# Substitutions in a nanobody designed against D-glycero-beta-D-manno-heptose 1-phosphate adenylyltransferase

The target is D-glycero-beta-D-manno-heptose 1-phosphate adenylyltransferase from Candidatus Woesearchaeota archaeon.

Target sequence: MTNEKIKTISELKDISEELRNQNKIVITTNGVFDILHIGHIRYLQEAKKLGDVLIVAVNSDFSTKRIKGPKRPLNNEKDRVEALAALECVDYVAIFNEENPIKILEEIKPGIHAKGGDYNINQIIEKDAVEKNNGKIVLIPKVEGYSTSDLINKIIKAYANRDS

Starting nanobody, numbered sequentially along the chain: QVQLVESGGGLVQAGGSLRLSCAASESEDPIVSIGWFRQAPGPEREFVATISWSSGTTYYRNSVKGRFTISRDNAKNTVYLQMNNMKPEDTAVYYCAARVADDDSDTGELLYWGQGTQVTVSS

The predicted pose of the binder on its target:
Amino acid sequence: MTNEKIKTISELKDISEELRNQNKIVITTNGVFDILHIGHIRYLQEAKKLGDVLIVAVNSDFSTKRIKGPKRPLNNEKDRVEALAALECVDYVAIFNEENPIKILEEIKPGIHAKGGDYNINQIIEKDAVEKNNGKIVLIPKVEGYSTSDLINKIIKAYANRDS
Amino acid sequence: QVQLVESGGGLVQAGGSLRLSCAASESEDPIVSIGWFRQAPGPEREFVATISWSSGTTYYRNSVKGRFTISRDNAKNTVYLQMNNMKPEDTAVYYCAARVADDDSDTGELLYWGQGTQVTVSS
């Protein structure tokens, strides 16, 4: 079973403290990761290259509905964390209930917090939470051509008109 | 999509107080949070404060904790920033920003911006 990678926040607090004492670089990233596509996988592979241990914080079903609306998630939190735990580049996975990762990052205290997109680092609301424990935020460029919306549109185009 | 209108900027003496307002239009997609950013002379806007729309939880930039308070009035779709004990370094254009639910925003953020309101703190 892959469940040894799936941890509680309390367990991750202890694991990351041990790793810091060994001078290992703990990397975090966060997201919903509802319908995995190669863009997600390449993003996570780049995040892992930044250090020694990659922890992925995954929005619960509850917090996903609050930030994505009532149609999401399409895959429940158990399935989403198991899918991520199956990835070679992912060392640990945990669920968080909040709408943003500030609280879980205060517990984990990563050396690096990876964030996707083209945004200015000063606009990231969790920046202070990471930096107060001597971590830093690293931006990973978006992988062009892959999005959940594009995949959903392709599925709709392929299957919605088959009965007509 | 969502429209944001800031008000309440102006000139204030050091040590004084000012209250900013941000009125948000109705949005088809759920508003996740509304916050304030500021831009002093220089290239980038910096985070100041945010409030979660559903939970009411607040988060602040360290340099403003204890001096600034963010609050909301959900009935009016309005967010306020109370700025007390203001310092010259608080001088900036203050922008309201909304994070709105988005299908593709798994690892990044999508923000809608207001036009900004000038805040000047004189000594």
């Amino acid at each position: 079973m892959t469940n040894e990678k799936i941890k509680t926040i309390s367990e991750l607090k202890d694991i990351s403290e041990e790793l810091r004492n060994q001078n290992k670089i703990v990397i975090t990233t966060n997201g919903v990761f509802d319908i995995l596509h190669i863009g997600h996988i390449r993003y996570l592979q780049e995040a892992k290259k930044l250090g020694d241990v990659l922890i992925v914080a995954v929005n619960s079903d509850f917090s996903t509905k609050r930030i994505k609306g009532p149609k999401r998630p399409l895959n429940n939190e158990k399935d989403r964390v198991e899918a991520l735990a199956a990835l070679e580049c992912v060392d640990y996975v945990a669920i968080f209930n909040e709408e943003n990762p500030i609280k879980i990052l205060e517990e984990i205290k990563p050396g690096i917090h990876a964030k996707g997109g083209d945004y200015n680092i000063n606009q990231i609301i969790e920046k202070d939470a990471v930096e107060k424990n001597n971590g830093k935020i690293v931006l990973i460029p978006k992988v062009e051509g892959y999005s959940t919306s594009d995949l959903i549109n392709k599925i709709i185009k392929a299957y919605a008109n088959r009965d007509s | 999509q969502v429209q944001l209108v800031e008000s309440g900027g102006g000139l204030v003496q050091a040590g004084g107080s000012l209250r900013l307002s941000c009125a948000a239009s109705e949005s088809e997609d759920p508003i996740v949070s509304i916050g304030w950013f500021r831009q002093a002379p220089g290239p980038e806007r910096e985070f100041v404060a945010t409030i979660s729309w559903s939970s009411g939880t607040t988060y602040y930039r360290n340099s403003v904790k204890g001096r600034f308070t963010i609050s909301r009035d959900n009935a009016k779709n309005t967010v306020y920033l109370q700025m007390n004990n203001m310092k010259p370094e608080d001088t900036a254009v203050y922008y309201c920003a909304a994070r709105v639910a988005d299908d593709d925003s798994d690892t990044g953020e999508l923000l809608y911006w207001g036009q900004g309101t000038q805040v000047t703190v004189s000594s």

All structures and binding effects described here are computed predictions, and none has been measured.

## 1. Y59->G + R99->M + L110->Q

With Y59->G + R99->M + L110->Q, the nanobody ranks far lower than the starting design. Binder Y59 in CDR2 originally rests against target N100 and I102. In CDR3, R99 only grazes target I67 and E99, and L110 has no lasting contact. The variant cannot be placed reliably on the target. Losing the aromatic ring may contribute, but the substitutions are not separated. The starting design remains the template, the best design so far on which each step builds.

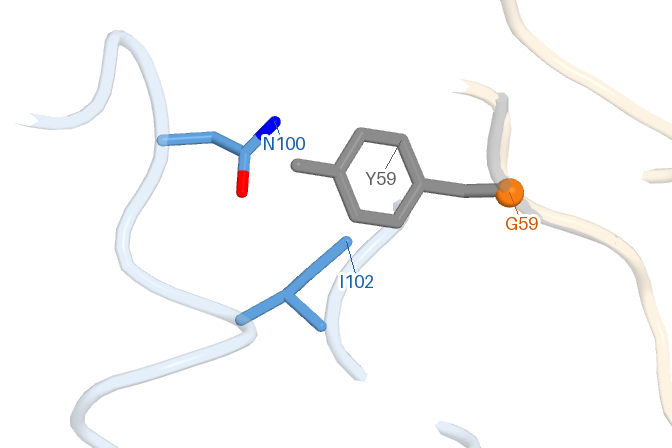
Y59->G overlaid on the earlier pose, with the old side chain gray, the new one orange, and target N100 and I102 blue. In every panel, a dashed line is a polar contact in that particular model; the text goes by what most predictions agree on, which may be fewer bonds.

## 2. D29->R

Computed binding goes up sharply with D29->R. Neither residue at this CDR1 position holds a steady target contact, so direct interactions do not explain the gain. Elsewhere, binder V32 now meets target E99, binder R99 lies against target I67, and binder D102 forms a backbone hydrogen bond with that isoleucine. Binder D103 loses its salt bridge to target R72, and binder D104 its bonds to the backbone of target T148 and S149. The charge reversal may alter how the loops settle. This variant becomes the template.

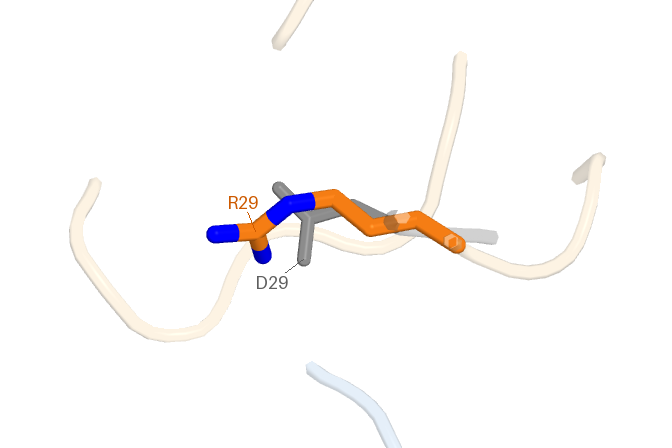
D29->R, with no target residue near enough to be drawn.

## 3. D102->S

D102->S comes out behind in the prediction. In the template, this CDR3 residue pairs its backbone with that of target I67, whereas the serine backbone bonds to target K68. Binder A101 also moves against K68, and binder D104 loses a backbone bond to target S149. Because the exchanged bonds at position 102 involve the main chain, the aspartate may matter through loop shape. It is retained.

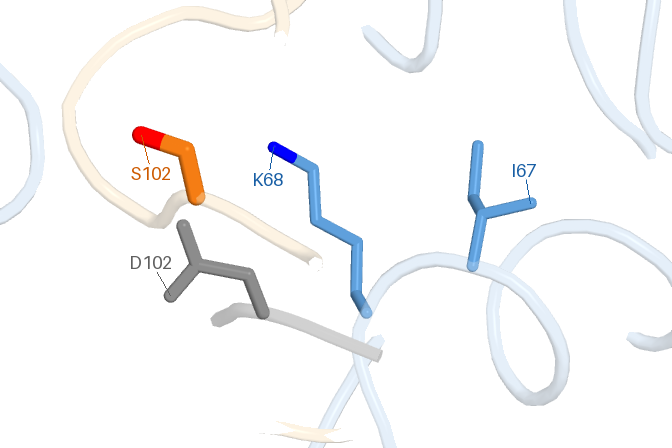
D102->S beside target I67 and K68.

## 4. S33->G

The S33->G variant is expected to be a weaker binder. This CDR1 serine only brushes target E99, and glycine makes no stable contact. The pose nevertheless shifts: binder V32 leaves target E99, and binder R99 loses both target I67 and its hydrogen bond to the E99 backbone. Glycine's flexibility may unsettle these nearby contacts. The template is unchanged.

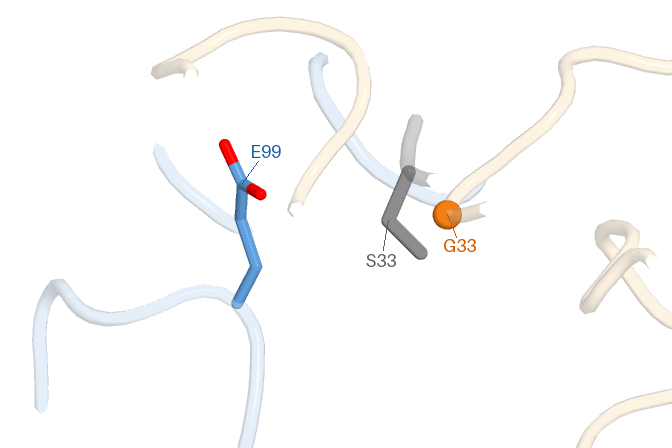
S33->G near target E99.

## 5. G108->Y

G108->Y ranks lower than the template. The CDR3 glycine lies at the edge of target I67 and K68, while tyrosine reaches target G116 and Y119. In exchange, binder E109 loses target Y119, and the backbone bond between binder D102 and target I67 disappears. Accommodating the ring appears to cost more than its packing returns, and glycine stays.

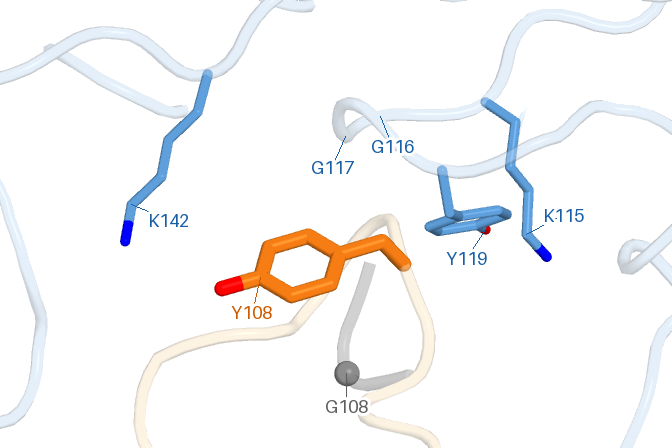
G108->Y among target K115, G116 and Y119, with the old binder overlaid on the new pose.

## 6. S54->Y + Y59->K + D102->E

Computed binding goes down steeply with S54->Y + Y59->K + D102->E. In a shifted pose, binder position 54 trades a hydrogen bond to target R66 for packing along target K68, G69 and P70. Lysine at binder position 59 keeps none of the tyrosine's contact with target N100 and I102. Binder E102 forms a salt bridge with target K142 in place of the backbone bond to target I67. The loss cannot be assigned to one substitution, and none is kept.

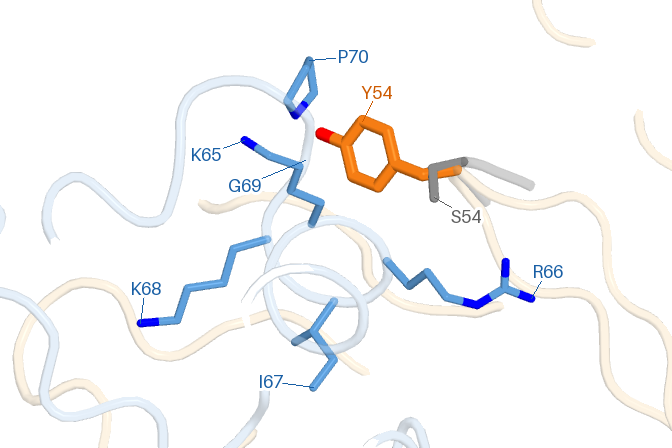
S54->Y near target R66, K68, G69 and P70, with the old binder overlaid on the new pose.

## 7. V32->R + S52->Y + S54->Q

The combination V32->R + S52->Y + S54->Q comes out far behind in the prediction. Binder R32 still touches target I67 and bonds to the backbone of target E99. Binder Y52 covers target E99, N100 and I125 and bonds to N100, while binder Q54 leans on target R66. The serines' hydrogen bonds are gone, however: both to target R66, and that from position 52 to target E99. Larger side chains may disrupt a close polar fit here. The template stands.

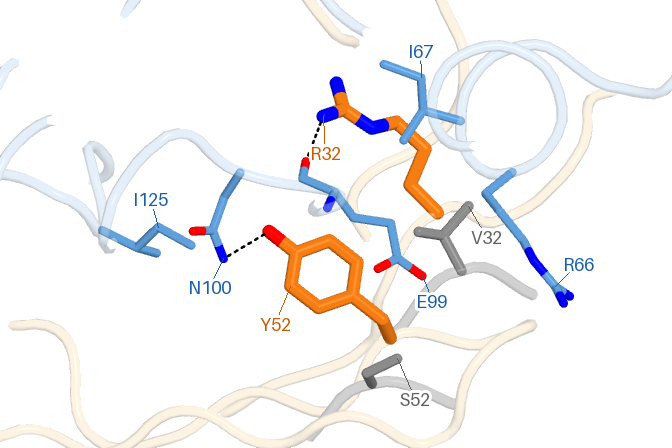
S52->Y and V32->R with target R66, I67, E99, N100 and I125.

## 8. S33->N

S33->N is expected to give a much weaker binder. Asparagine loses the serine's faint contact with target E99. As with glycine, binder V32 separates from target E99, and binder R99 from target I67 and the E99 backbone. Since both a smaller and a larger residue disturb the same contacts, serine probably has the right size to support its neighbors. It remains in place.

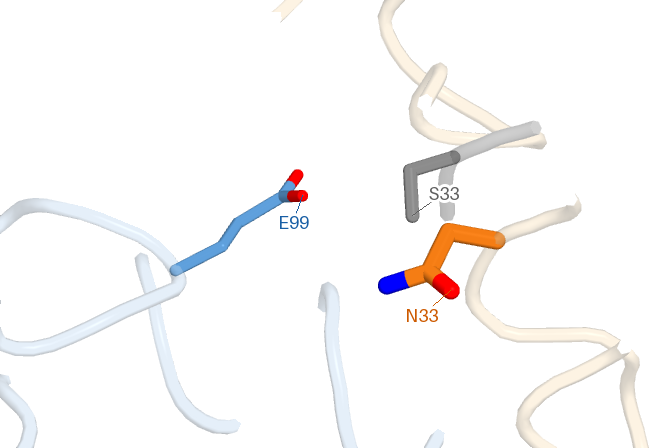
S33->N near target E99.

## 9. S52->G

With S52->G, computed binding goes down. The CDR2 serine hydrogen-bonds to target R66 and E99, whereas glycine hardly reaches E99. Binder S55 picks up a bond to that glutamate, apparently without making up the difference. This suggests that a hydroxyl well placed against the carboxylate is useful, and the substitution is dropped.

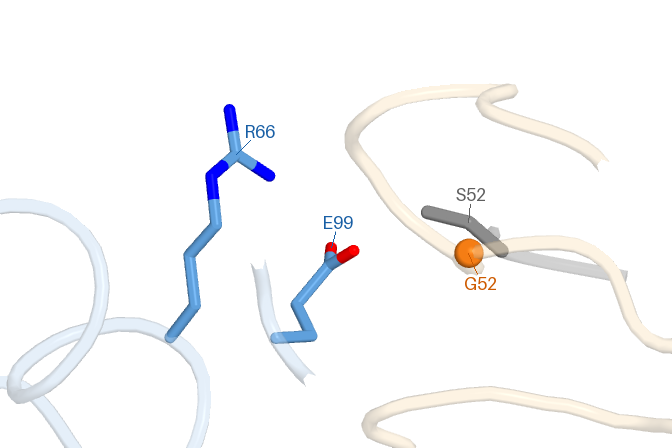
S52->G beside target R66 and E99.

## 10. T58->A + S105->Y + T107->R

T58->A + S105->Y + T107->R comes out ahead in the prediction. Binder S105 offers a backbone bond to target K68, whereas Y105 nestles among target I35, R72, L74, T148 and I152, a largely nonpolar patch suited to an aromatic ring. Binder position 107 leaves target Y119 and bonds to target K68 through its backbone. Binder D106 gains contact with target S147 and bonds to the backbone of target T148 and S149. Position 58 in CDR2 has no steady contact before or after.

The tyrosine's packing is a plausible source of the gain, but its effect is not isolated. All three substitutions join D29->R in the template.

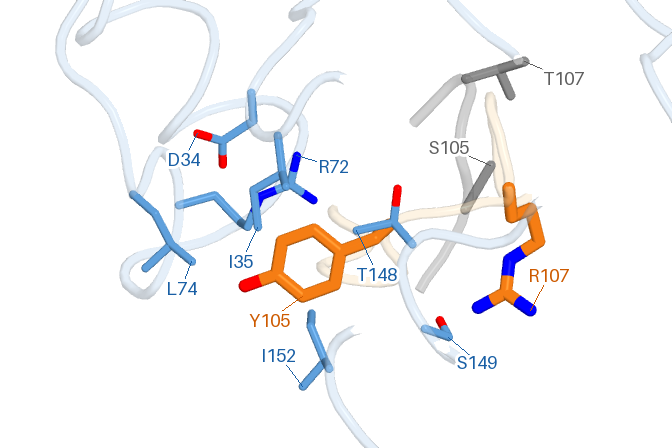
S105->Y and T107->R with target I35, R72, L74, T148 and I152, the old binder overlaid on the new pose.

## 11. S54->Y + Y105->K + D106->T

S54->Y + Y105->K + D106->T ranks far lower than the new template. No dependable pose emerges, so only the original contacts can be described. Binder S54 bonds to target R66, binder Y105 fills the patch around target L74, and binder D106 bonds to target S147, T148 and S149. Disturbing any of these could account for the result. None of the substitutions is carried forward.

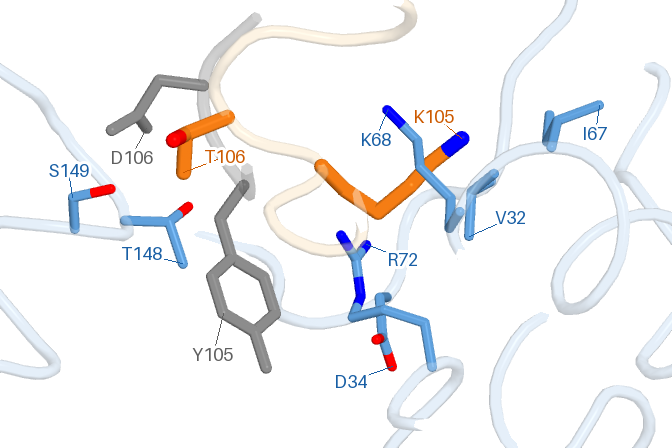
Y105->K and D106->T overlaid on the earlier pose, near target K68, R72, T148 and S149.

## 12. D103->N

Computed binding goes down markedly with D103->N. The template's aspartate forms a salt bridge with target K71 and uses its backbone to bond to target K68 and R72. Asparagine keeps only the K68 bond. Binder Y105 also loses target L74, and binder G108 its bond to target K68. The two side chains are similar in size, so the negative charge probably anchors CDR3 against this basic stretch. Aspartate is kept.

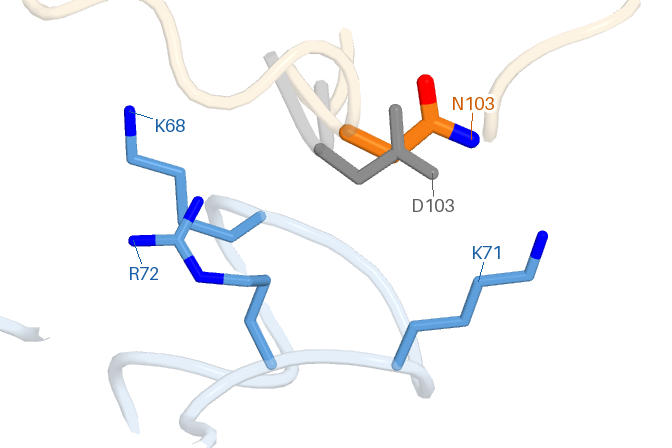
D103->N with target K68, K71 and R72.

## 13. A101->P

The A101->P variant is expected to be a far weaker binder. The CDR3 alanine skims target R66 through G69, and proline presses more closely on target I67 and K68. Meanwhile, binder V32 loses target E99, and binder R99 loses target I67 and the E99 backbone. Proline restricts the main chain and may impose a loop shape that suits those contacts poorly. Alanine stays.

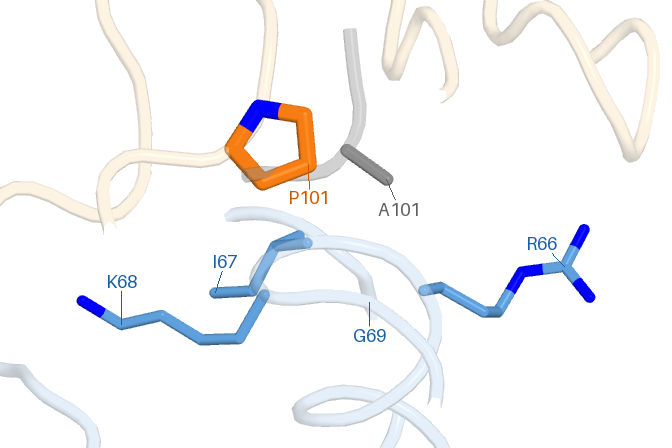
A101->P alongside target R66, I67, K68 and G69.

## 14. S52->K

S52->K falls far behind in the prediction. The serine's hydrogen bond to target E99 has no identifiable replacement, because the variant lacks a reliable pose. Although lysine could in principle pair with glutamate, its long side chain may not fit where serine does. The template is unchanged.

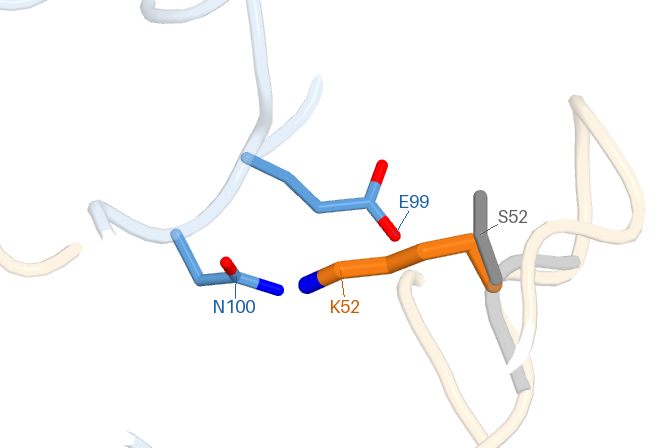
S52->K overlaid on the earlier pose, near target E99 and N100.

## 15. S52->T

The design with S52->T ranks much lower. Threonine retains a hydroxyl, yet it rests against target E99 without the serine's hydrogen bond. CDR3 is affected too: binder D103 loses its backbone bond to target K68, and binder Y105 exchanges target I35 and R72 for target H40. The added methyl group may misalign the hydroxyl. Serine is retained.

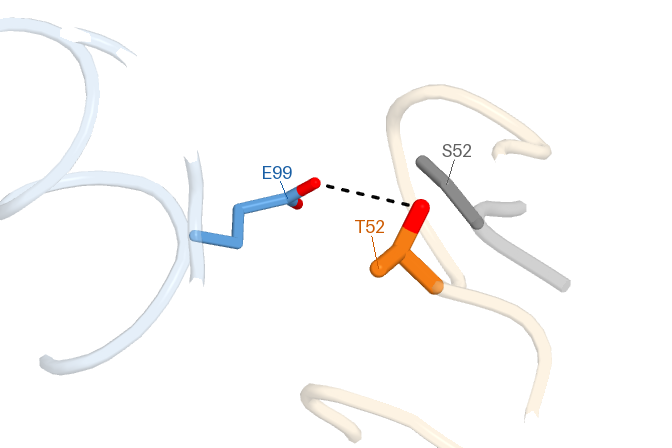
S52->T beside target E99.

## 16. S33->T + R99->G + D106->Q

For S33->T + R99->G + D106->Q, computed binding goes down heavily. The modelled complex is too uncertain to show new contacts. Glycine removes the binder arginine that lies on target I67 and bonds to the backbone of target E99. Glutamine removes the carboxylate facing target S147 through S149, and threonine adds bulk at binder position 33, near target E99. Their separate costs are unknown, and all are discarded.

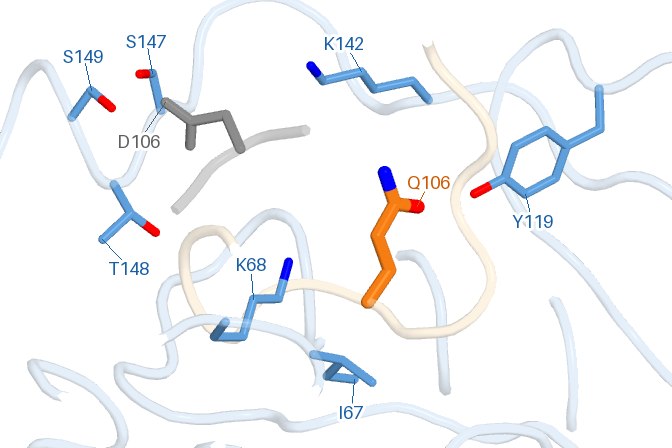
D106->Q overlaid on the earlier pose, near target S147, T148 and S149.

## 17. S54->Y + R99->K + Y105->Q

S54->Y + R99->K + Y105->Q is expected to make a much weaker binder. Again, no trustworthy pose is obtained. Tyrosine replaces the small binder residue bonded to target R66. Lysine keeps the charge near target I67 and E99 but lacks arginine's flat hydrogen-bonding group, and glutamine offers no ring to the patch around target L74. Each is a possible cause, and the template stands.

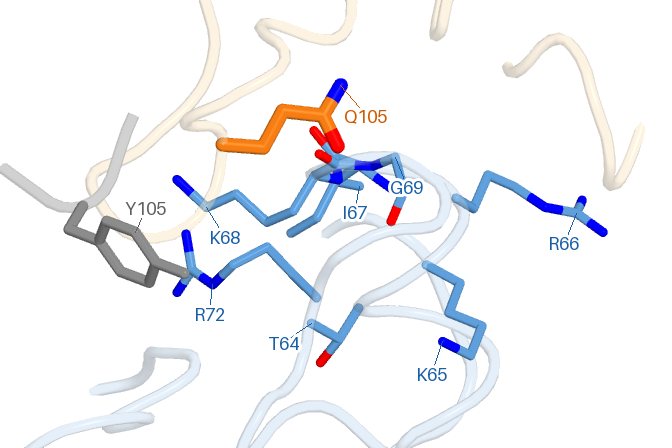
Y105->Q overlaid on the earlier pose, near target I67, K68 and R72.

## 18. V32->L + T57->N + G108->R

V32->L + T57->N + G108->R comes out far behind in the prediction. The pose shifts, with binder L32 keeping target I67 but exchanging target E99 for R66. Binder position 57 loses a marginal contact with target K103. Binder R108 gives up the glycine's backbone bond to target K68, engages target Y119 and sits close to the like charge of target K115. Repulsion and crowding may both contribute. The substitutions are not adopted.

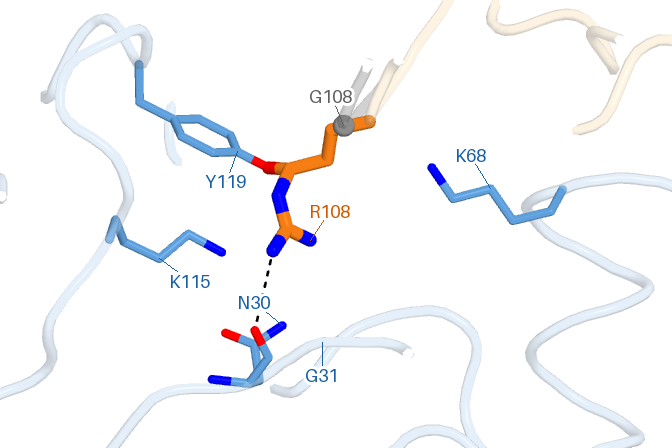
G108->R with target K68, K115 and Y119.

## Final design and what the predictions favor

The best design comes from step 10 and carries D29->R + T58->A + S105->Y + T107->R. It is expected to be a far stronger binder than the starting design, and its interface is modelled with confidence.

Final sequence: QVQLVESGGGLVQAGGSLRLSCAASESERPIVSIGWFRQAPGPEREFVATISWSSGTAYYRNSVKGRFTISRDNAKNTVYLQMNNMKPEDTAVYYCAARVADDDYDRGELLYWGQGTQVTVSS

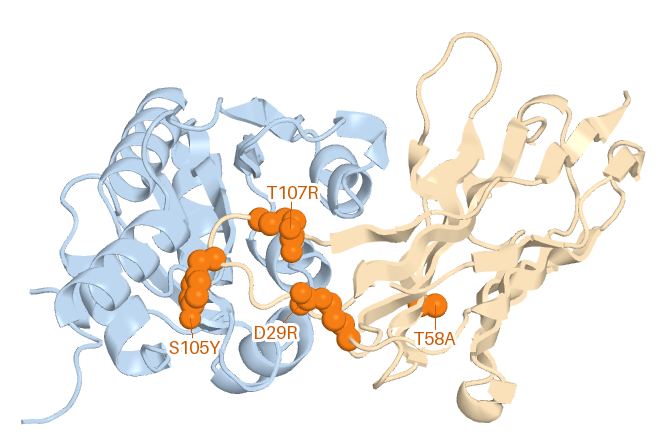
The final complex, with the target pale blue, the binder pale orange and side chains that differ from the start as orange spheres.

The predictions favor a CDR3 whose backbone bonds to target I67 and K68, with aspartate at binder position 103 facing target K71. They prefer aspartate to serine at 102. Binder Y105 on the patch around target L74, binder D106 at target S147 through S149, and binder R99 on target I67 also carry the interface, although these were changed only in combinations.

Near target R66 and E99, the favored binder residues are small and polar, with serine preferred at 33 and 52 and present at 54. Binder V32 and Y59 supply packing, and arginine is strongly favored over aspartate at 29 despite making no steady contact. Framework F37, E44, F47, N62 and W113 meet the target between N120 and D128, but remain untested.

The predictions argue against neutralizing binder D103, placing proline at 101, adding bulk at 108, or changing side-chain size at 33 and 52. Extra local packing repeatedly ranks lower when it comes at the expense of existing contacts with target I67 and E99.